Our target is a NusA N-terminal domain-containing protein from an uncultured Oscillibacter species. The site is largely helical, a hydrophobic surface bordered by charged side chains, and facing it is a 92-residue minibinder.

The target sequence: MRGKKQKEPAGMNPAEIFAALELLEKERGIPQTFMMEKIIQAITTAYKRDHEGVENVIVDVDEEHQDLKMFVQKNVVDEEDYVDPPNEMTLEEAKAVSARYEIGDVVNIPVDKMEFGRIAAGNGKQVIIQGLREAERGMVYDEFNSKQHEILTGVVTRVDPR

The starting binder: SSSEEDEERVAFRAFVMILQAIALLGDDADVTVTMRRVGDNLEVEHVLRNLLNPDAPPFRFRRSSSISDEELDRVKDEFMRGVEELREELAQ

Predicted structure:
Amino acid sequence: MRGKKQKEPAGMNPAEIFAALELLEKERGIPQTFMMEKIIQAITTAYKRDHEGVENVIVDVDEEHQDLKMFVQKNVVDEEDYVDPPNEMTLEEAKAVSARYEIGDVVNIPVDKMEFGRIAAGNGKQVIIQGLREAERGMVYDEFNSKQHEILTGVVTRVDPR
Amino acid sequence: SSSEEDEERVAFRAFVMILQAIALLGDDADVTVTMRRVGDNLEVEHVLRNLLNPDAPPFRFRRSSSISDEELDRVKDEFMRGVEELREELAQ
Repeated sequence: MRGKKQKEPAGMNPAEIFAALELLEKERGIPQTFMMEKIIQAITTAYKRDHEGVENVIVDVDEEHQDLKMFVQKNVVDEEDYVDPPNEMTLEEAKAVSARYEIGDVVNIPVDKMEFGRIAAGNGKQVIIQGLREAERGMVYDEFNSKQHEILTGVVTRVDPR
Repeated sequence: SSSEEDEERVAFRAFVMILQAIALLGDDADVTVTMRRVGDNLEVEHVLRNLLNPDAPPFRFRRSSSISDEELDRVKDEFMRGVEELREELAQ
């Protein structure tokens, strides 16, 4: 078929995150979507902390192309109702982006991938460890519940939150 | 732009390396990759600790990061060898 070449782009490559989460699922049984959700929550929380007033941040996960795109969402409002610039966009501003936008629509404003990478690096270890511990506490809890069915005959086993 | 890109690239690779180490070692080990700017160099240190045997000396890997992507791949390879070695330690 077509030869593949590829010199991965310099800088951040989101495909490496997908590969690492696949390894985590294989080795620890933690669903990729669970950990991706934890990473996204941490990144959006950190973005909002660093950007005062911004309340609506999403990350679009494209599993097919192994890509992550981060957006700030702004509501389209009439100019007389425009009171919250970090989260709102006037109809005139929205129409400059696309003539199809109307009042009440949401416009996704792209965030630079380099800012995503910086935030992930600064916050990611703690989030991954917390997510690992949450998932393992769930597995230990499920294991304890299974043993509790057996243990109804008189022995309490200590839960080990490893 | 190139200096900022270098730092972000190195930081992102460190994050991916931490993910991979956690996948293979779980929470029986502590894995840390730290980076700081010293003059014209970004100093990188990787530390792997056996939490089940705290008296065991940690694995330490130190690099100066004013290096190419090829050299960063070598740092990753050395780190992953340390991860496998610690994984074998934990299996004892």

Every structure and outcome here is computed, with predicted complexes judged at their interface, and nothing is measured.

The binder lays its first helix across target residues I17, A20, L23 and I128. Each round makes substitutions in the parent sequence, meaning the best binder so far, and is compared with it.

## Round 1: F12G, G26Q, T32Y

We begin with binder F12, which rests against target M12, N13, E16 and I17. Binder G26 and T32 only graze target R28 and K125, respectively. These substitutions are predicted to diminish binding, so the parent sequence stays. The variant has no reliable placement. Losing the aromatic ring is a plausible cause, though the other changes may contribute.

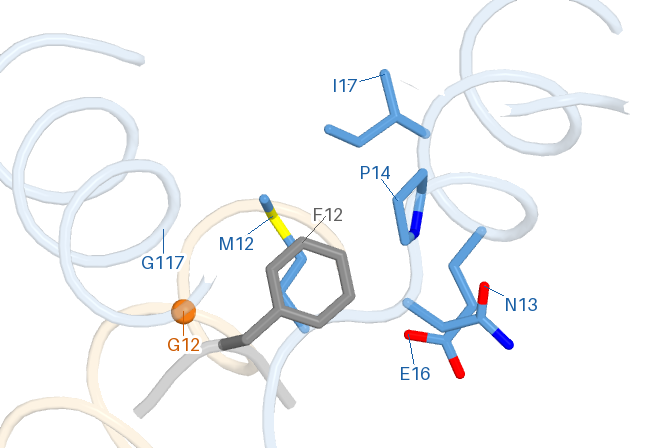
Binder F12G near target M12, N13, E16 and I17, with the old side chain gray, the new orange and target residues blue. Throughout, dashed lines are the polar contacts of just the one model drawn; only those that persist from model to model count as bonds in the text.

## Round 2: Q20L, A23I, D28Y, D69W

Binder Q20 and A23 both touch target L23, and A23 also meets target L24 and hydrogen-bonds through its backbone to target R28. Binder D28 has no stable contact, while D69 brushes target A10. Predicted binding diminishes sharply, and we discard the variant. Its position is uncertain, but branched isoleucine may be too bulky where alanine fits.

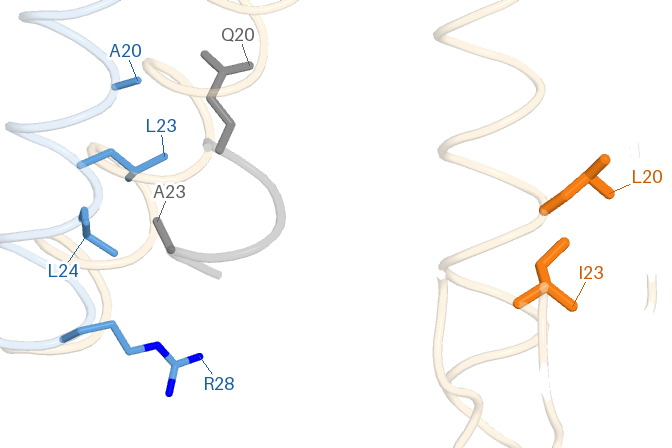
A23I and Q20L, overlaid on the parent pose, with target A20, L23, L24 and R28.

## Round 3: E5W, R9L, A11L, L19Y

Binder L19 lies between target A20 and I128. Earlier in the helix, E5 meets target M114, while R9 and A11 skim target G11 and A121. This set is predicted to diminish binding greatly and is dropped. No dependable complex emerges. Tyrosine might crowd the hydrophobic center and bury a hydroxyl there.

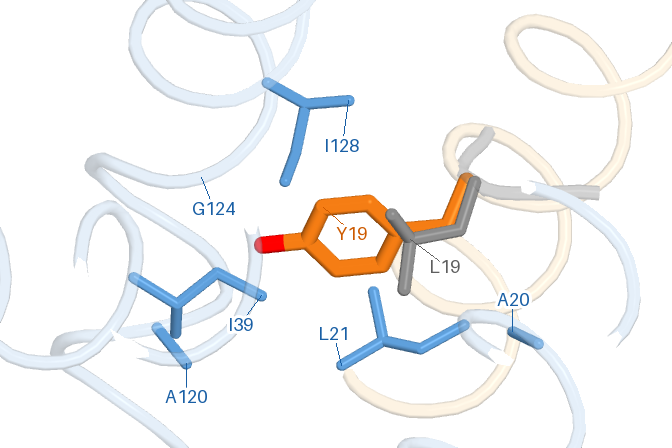
L19Y, overlaid on the parent pose, with target A20, L21, I39 and I128.

## Round 4: Q20V, G26N, D27N

Binder Q20 contacts target L23, G26 grazes target R28, and D27 sits near the like charge of target E136. Modelled binding is greatly diminished, leaving the parent sequence in place. Without a trustworthy pose, we can only suspect that the loop needs glycine's flexibility, or that valine suits the helix poorly.

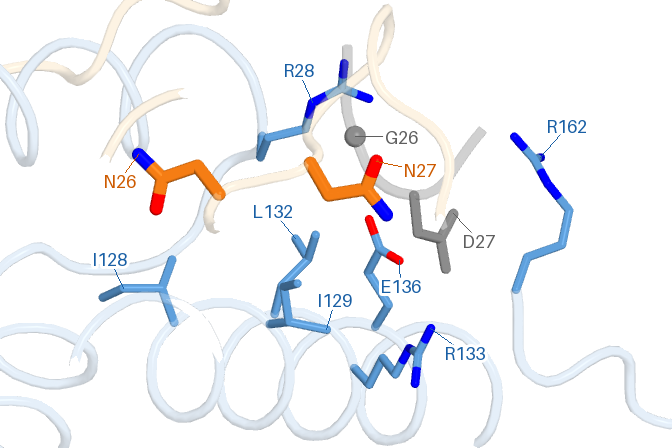
D27N and G26N, overlaid on the parent pose, with target R28, L132 and E136.

## Round 5: V16I, D27Y, H46L

Again we have binder D27 beside target E136. Binder V16 touches target E16, and H46, on the second strand, has no regular partner on the target. The combination is predicted to boost binding and becomes the parent sequence.

Binder Y27 now lies against target L132, R133 and E136, hydrogen-bonding to the glutamate. Binder I16 adds target I17, while L46 stays out of contact. Trading repulsion for packing and a hydrogen bond probably helps, although the credit belongs to the whole set.

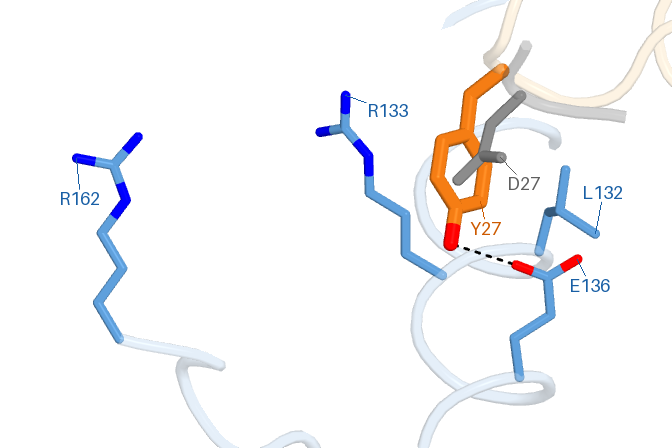
D27Y with target L132, R133 and E136.

## Round 6: R87H

From the binder's second helix, R87 forms a salt bridge with target E27. Histidine here is predicted to diminish binding, so arginine stays. H87 makes no lasting contact, presumably because it is shorter and mostly uncharged.

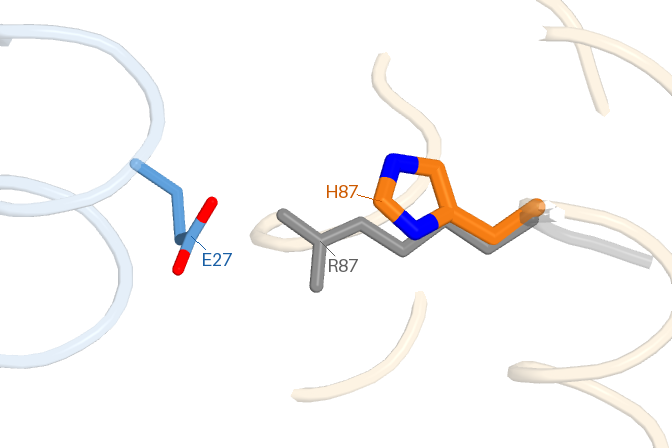
R87H with target E27.

## Round 7: I18L

Binder I18, in the first helix, leans on target K125. Changing it to leucine boosts predicted binding, and we carry it forward. L18 keeps that contact and adds target I128. Elsewhere, binder F12, F15 and M35 gain target F116, I39 and A121, respectively, while binder E5 and E8 release target M114. Moving the side chain's branch outward seems to let the helix settle better onto the hydrophobic surface.

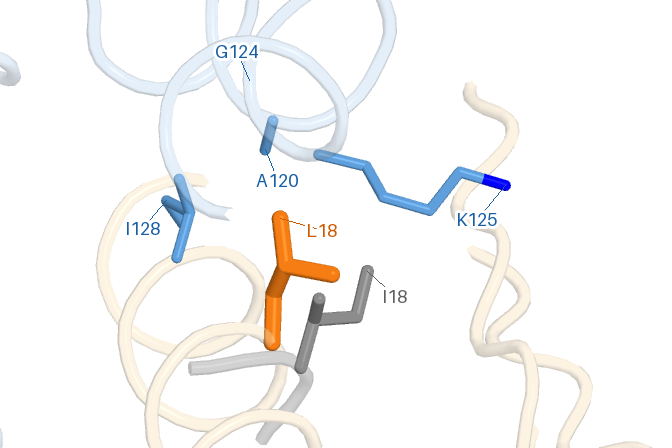
I18L with target A120, G124, K125 and I128.

## Round 8: E4D, F12Y, L18F, I22V

Binder E4 pairs with target K113, and F12 touches target M12, N13, E16 and F116. Binder L18 meets target K125 and I128, and I22 meets target I128 and I129. The prediction is diminished binding, and the parent sequence stands.

The pose shifts. Binder D4 loses the salt bridge, and F15, F18 and V22 all lack contact with target I128. These losses may outweigh a new hydrogen bond from binder Y12 to the backbone of target N13.

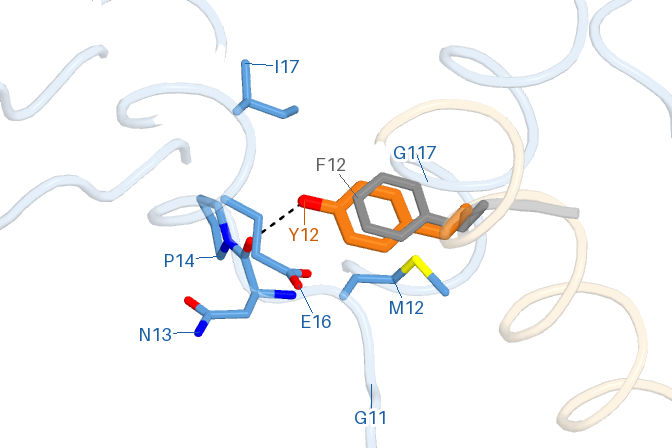
F12Y, with the parent overlaid on the new pose, near target M12, N13 and I17.

## Round 9: Q20F, G26M, R87N

Here binder Q20 touches target L23, G26 brushes target R28, and R87 pairs with target E27. Replacing them is expected to diminish binding severely, so none is kept. The complex cannot be placed reliably. Asparagine cannot form the salt bridge, which probably accounts for part of the loss.

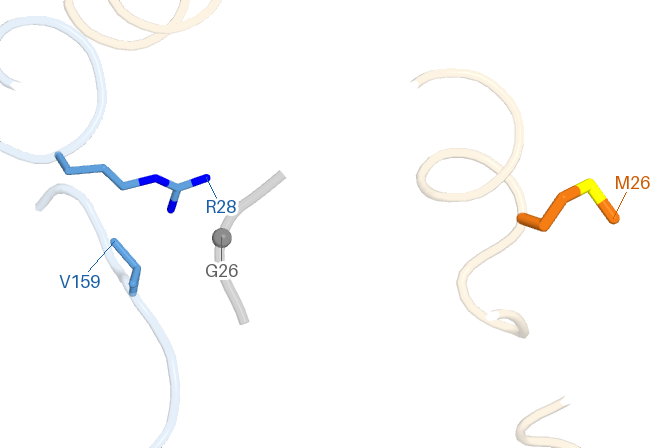
G26M, overlaid on the parent pose, with target R28 and V159.

## Round 10: L24N

Near the end of the first helix, binder L24 nestles against target L23 and E27, its backbone hydrogen-bonded to target R28. This substitution alone is predicted to diminish binding greatly, and leucine stays. No convincing pose remains, suggesting that a small polar amide cannot replace hydrophobic packing here. Asparagine may also weaken the helix.

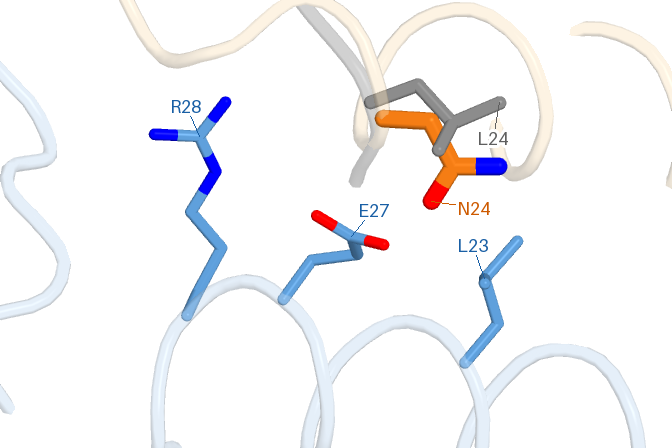
L24N, overlaid on the parent pose, with target L23, E27 and R28.

## Round 11: L52F

Binder L52 sits in a loop without consistent target contact. Phenylalanine diminishes predicted binding and is set aside. F52 finds no stable partner either. Binder E8 regains target M114, but F12 loses target F116 and L18 loses target I128. Local contacts do not explain these distant changes.

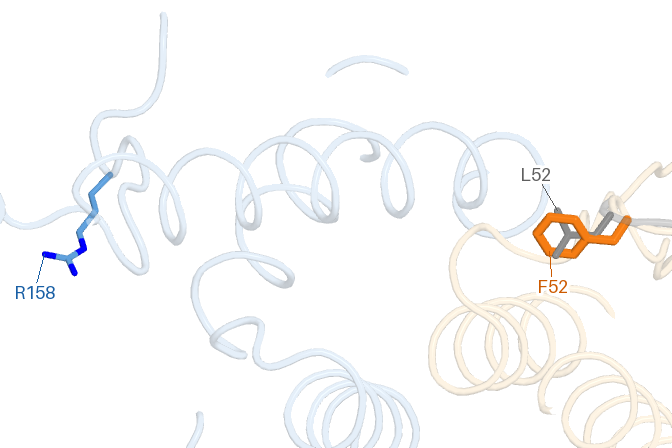
L52F with target R158.

## Round 12: V31F

On the first strand, binder V31 makes only glancing contact with target K125. The substitution is predicted to diminish binding, so we keep valine. F31 still just grazes that lysine, but the pose moves. Binder E5 and E8 regain target M114, while F12, L18 and M35 lose target F116, I128 and A121, respectively. The larger ring may favor a less snug seating.

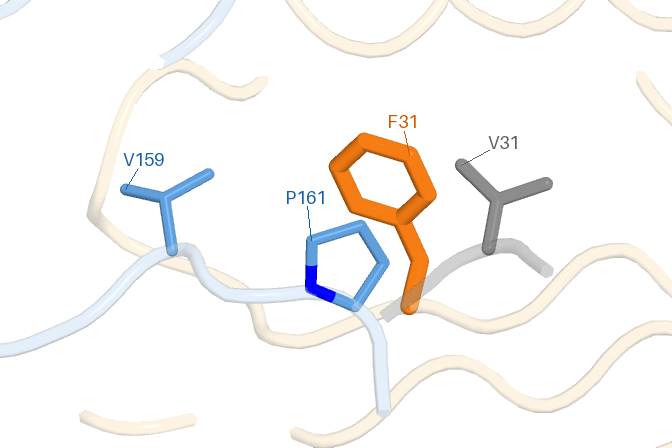
V31F with target V159 and P161.

## Round 13: L18I, Y27D, L46H

These substitutions restore starting residues. Binder L18 touches target K125 and I128, Y27 engages target L132, R133 and E136, and L46 has no stable contact. Computed binding diminishes steeply, and the parent sequence holds.

In the shifted pose, binder I18 lacks the contact with target I128, and D27 again faces the negative charge of target E136. That supports our earlier reading, though it cannot separate position 27 from position 46.

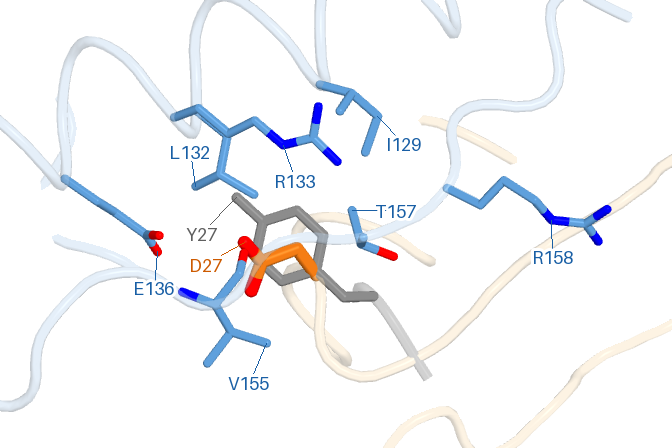
Y27D with target I129, L132, R133 and E136.

## Round 14: Q20R, F59R, R74E, K76H

Binder Q20 touches target L23. Binder F59, on the third strand, and R74 and K76, on the second helix, make no sustained contact. Together the substitutions are predicted to boost binding, giving us a new parent sequence.

Binder R20 reaches target A20 as well as L23, and binder A11 gains target F116. Arginine's long hydrocarbon stem may supply packing while its charged tip stays solvated. The other substituted residues remain out of contact, but could help indirectly.

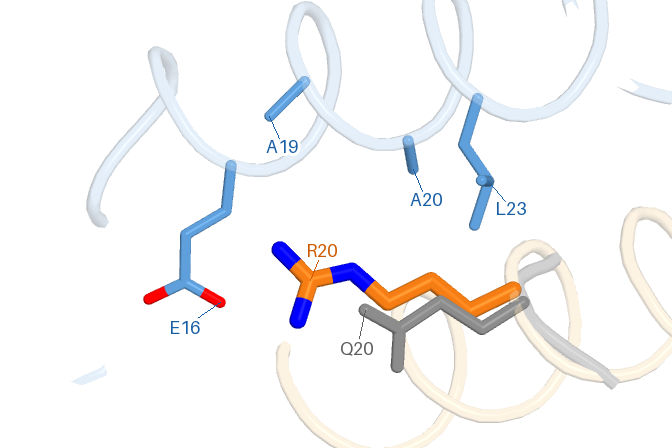
Q20R with target E16, A19, A20 and L23.

## Round 15: A11F, F12V, R87N

Binder A11 and F12 both touch target F116, with F12 also covering target G11, M12, N13 and E16. Binder R87 bridges to target E27. Binding is predicted to diminish dramatically, and we drop the variant. Its pose is unresolved, but crowding at position 11, a missing ring at 12 and the lost charge are all plausible causes.

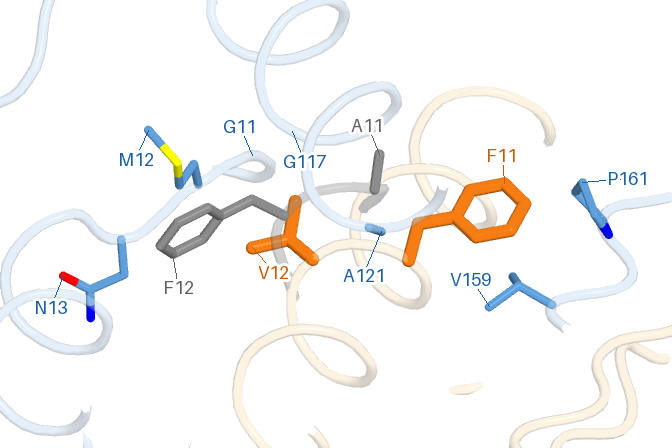
F12V and A11F with target G11, M12, N13 and A121.

## Round 16: A14L, I16H, L18E, D30E

Binder A14 skims target A120, I16 meets target E16 and I17, L18 meets target K125 and I128, and D30 forms a salt bridge with that lysine. This group greatly diminishes predicted binding and is not kept. The model offers no reliable placement. Putting polar side chains against the target's isoleucines is a likely cost.

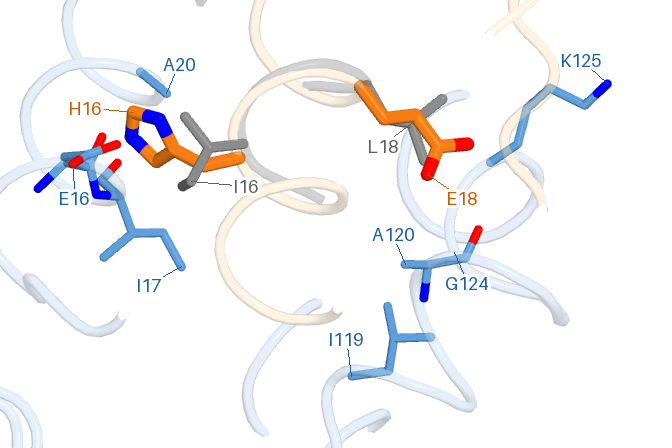
L18E and I16H, overlaid on the parent pose, with target E16, I17 and K125.

## What the target asks of a binder

The best design comes from round 14. It carries V16I, I18L, Q20R, D27Y, H46L, F59R, R74E and K76H, which together are predicted to boost binding greatly over the start, with a confidently modelled interface.

Its sequence: SSSEEDEERVAFRAFIMLLRAIALLGYDADVTVTMRRVGDNLEVELVLRNLLNPDAPPRRFRRSSSISDEELDEVHDEFMRGVEELREELAQ

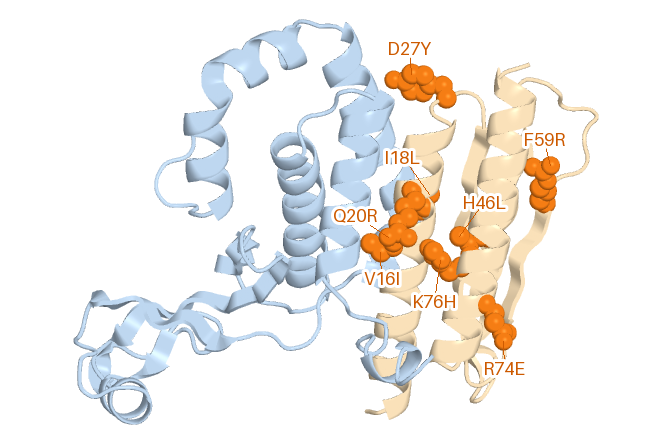
The final complex, with the target pale blue, the binder pale orange and side chains that differ from the start as orange spheres.

So what do the predictions favor? First, a helix with a closely fitted hydrophobic face. Binder F15, L18, L19 and I22 gather around target I128, with leucine preferred to isoleucine at 18. Toward one end, binder F12 meets target F116 and I16 meets target I17. At the other, small A23 and hydrophobic L24 of the binder cover target L23, their backbones bonding to target R28.

Second, they favor complementary edges. Binder R13 and R87 pair with target E16 and E27, and binder E4 and D30 with target K113 and K125. Tyrosine at binder position 27 and arginine at 20 also appear suitable, though neither is tested alone.

The predictions argue against asparagine at binder position 24, histidine at 87, and phenylalanine at 31 or 52. More tentatively, since the evidence comes from combined substitutions, they discourage replacing binder F12 or G26, placing an acid beside target E136, and forcing bulk or charge into the hydrophobic center.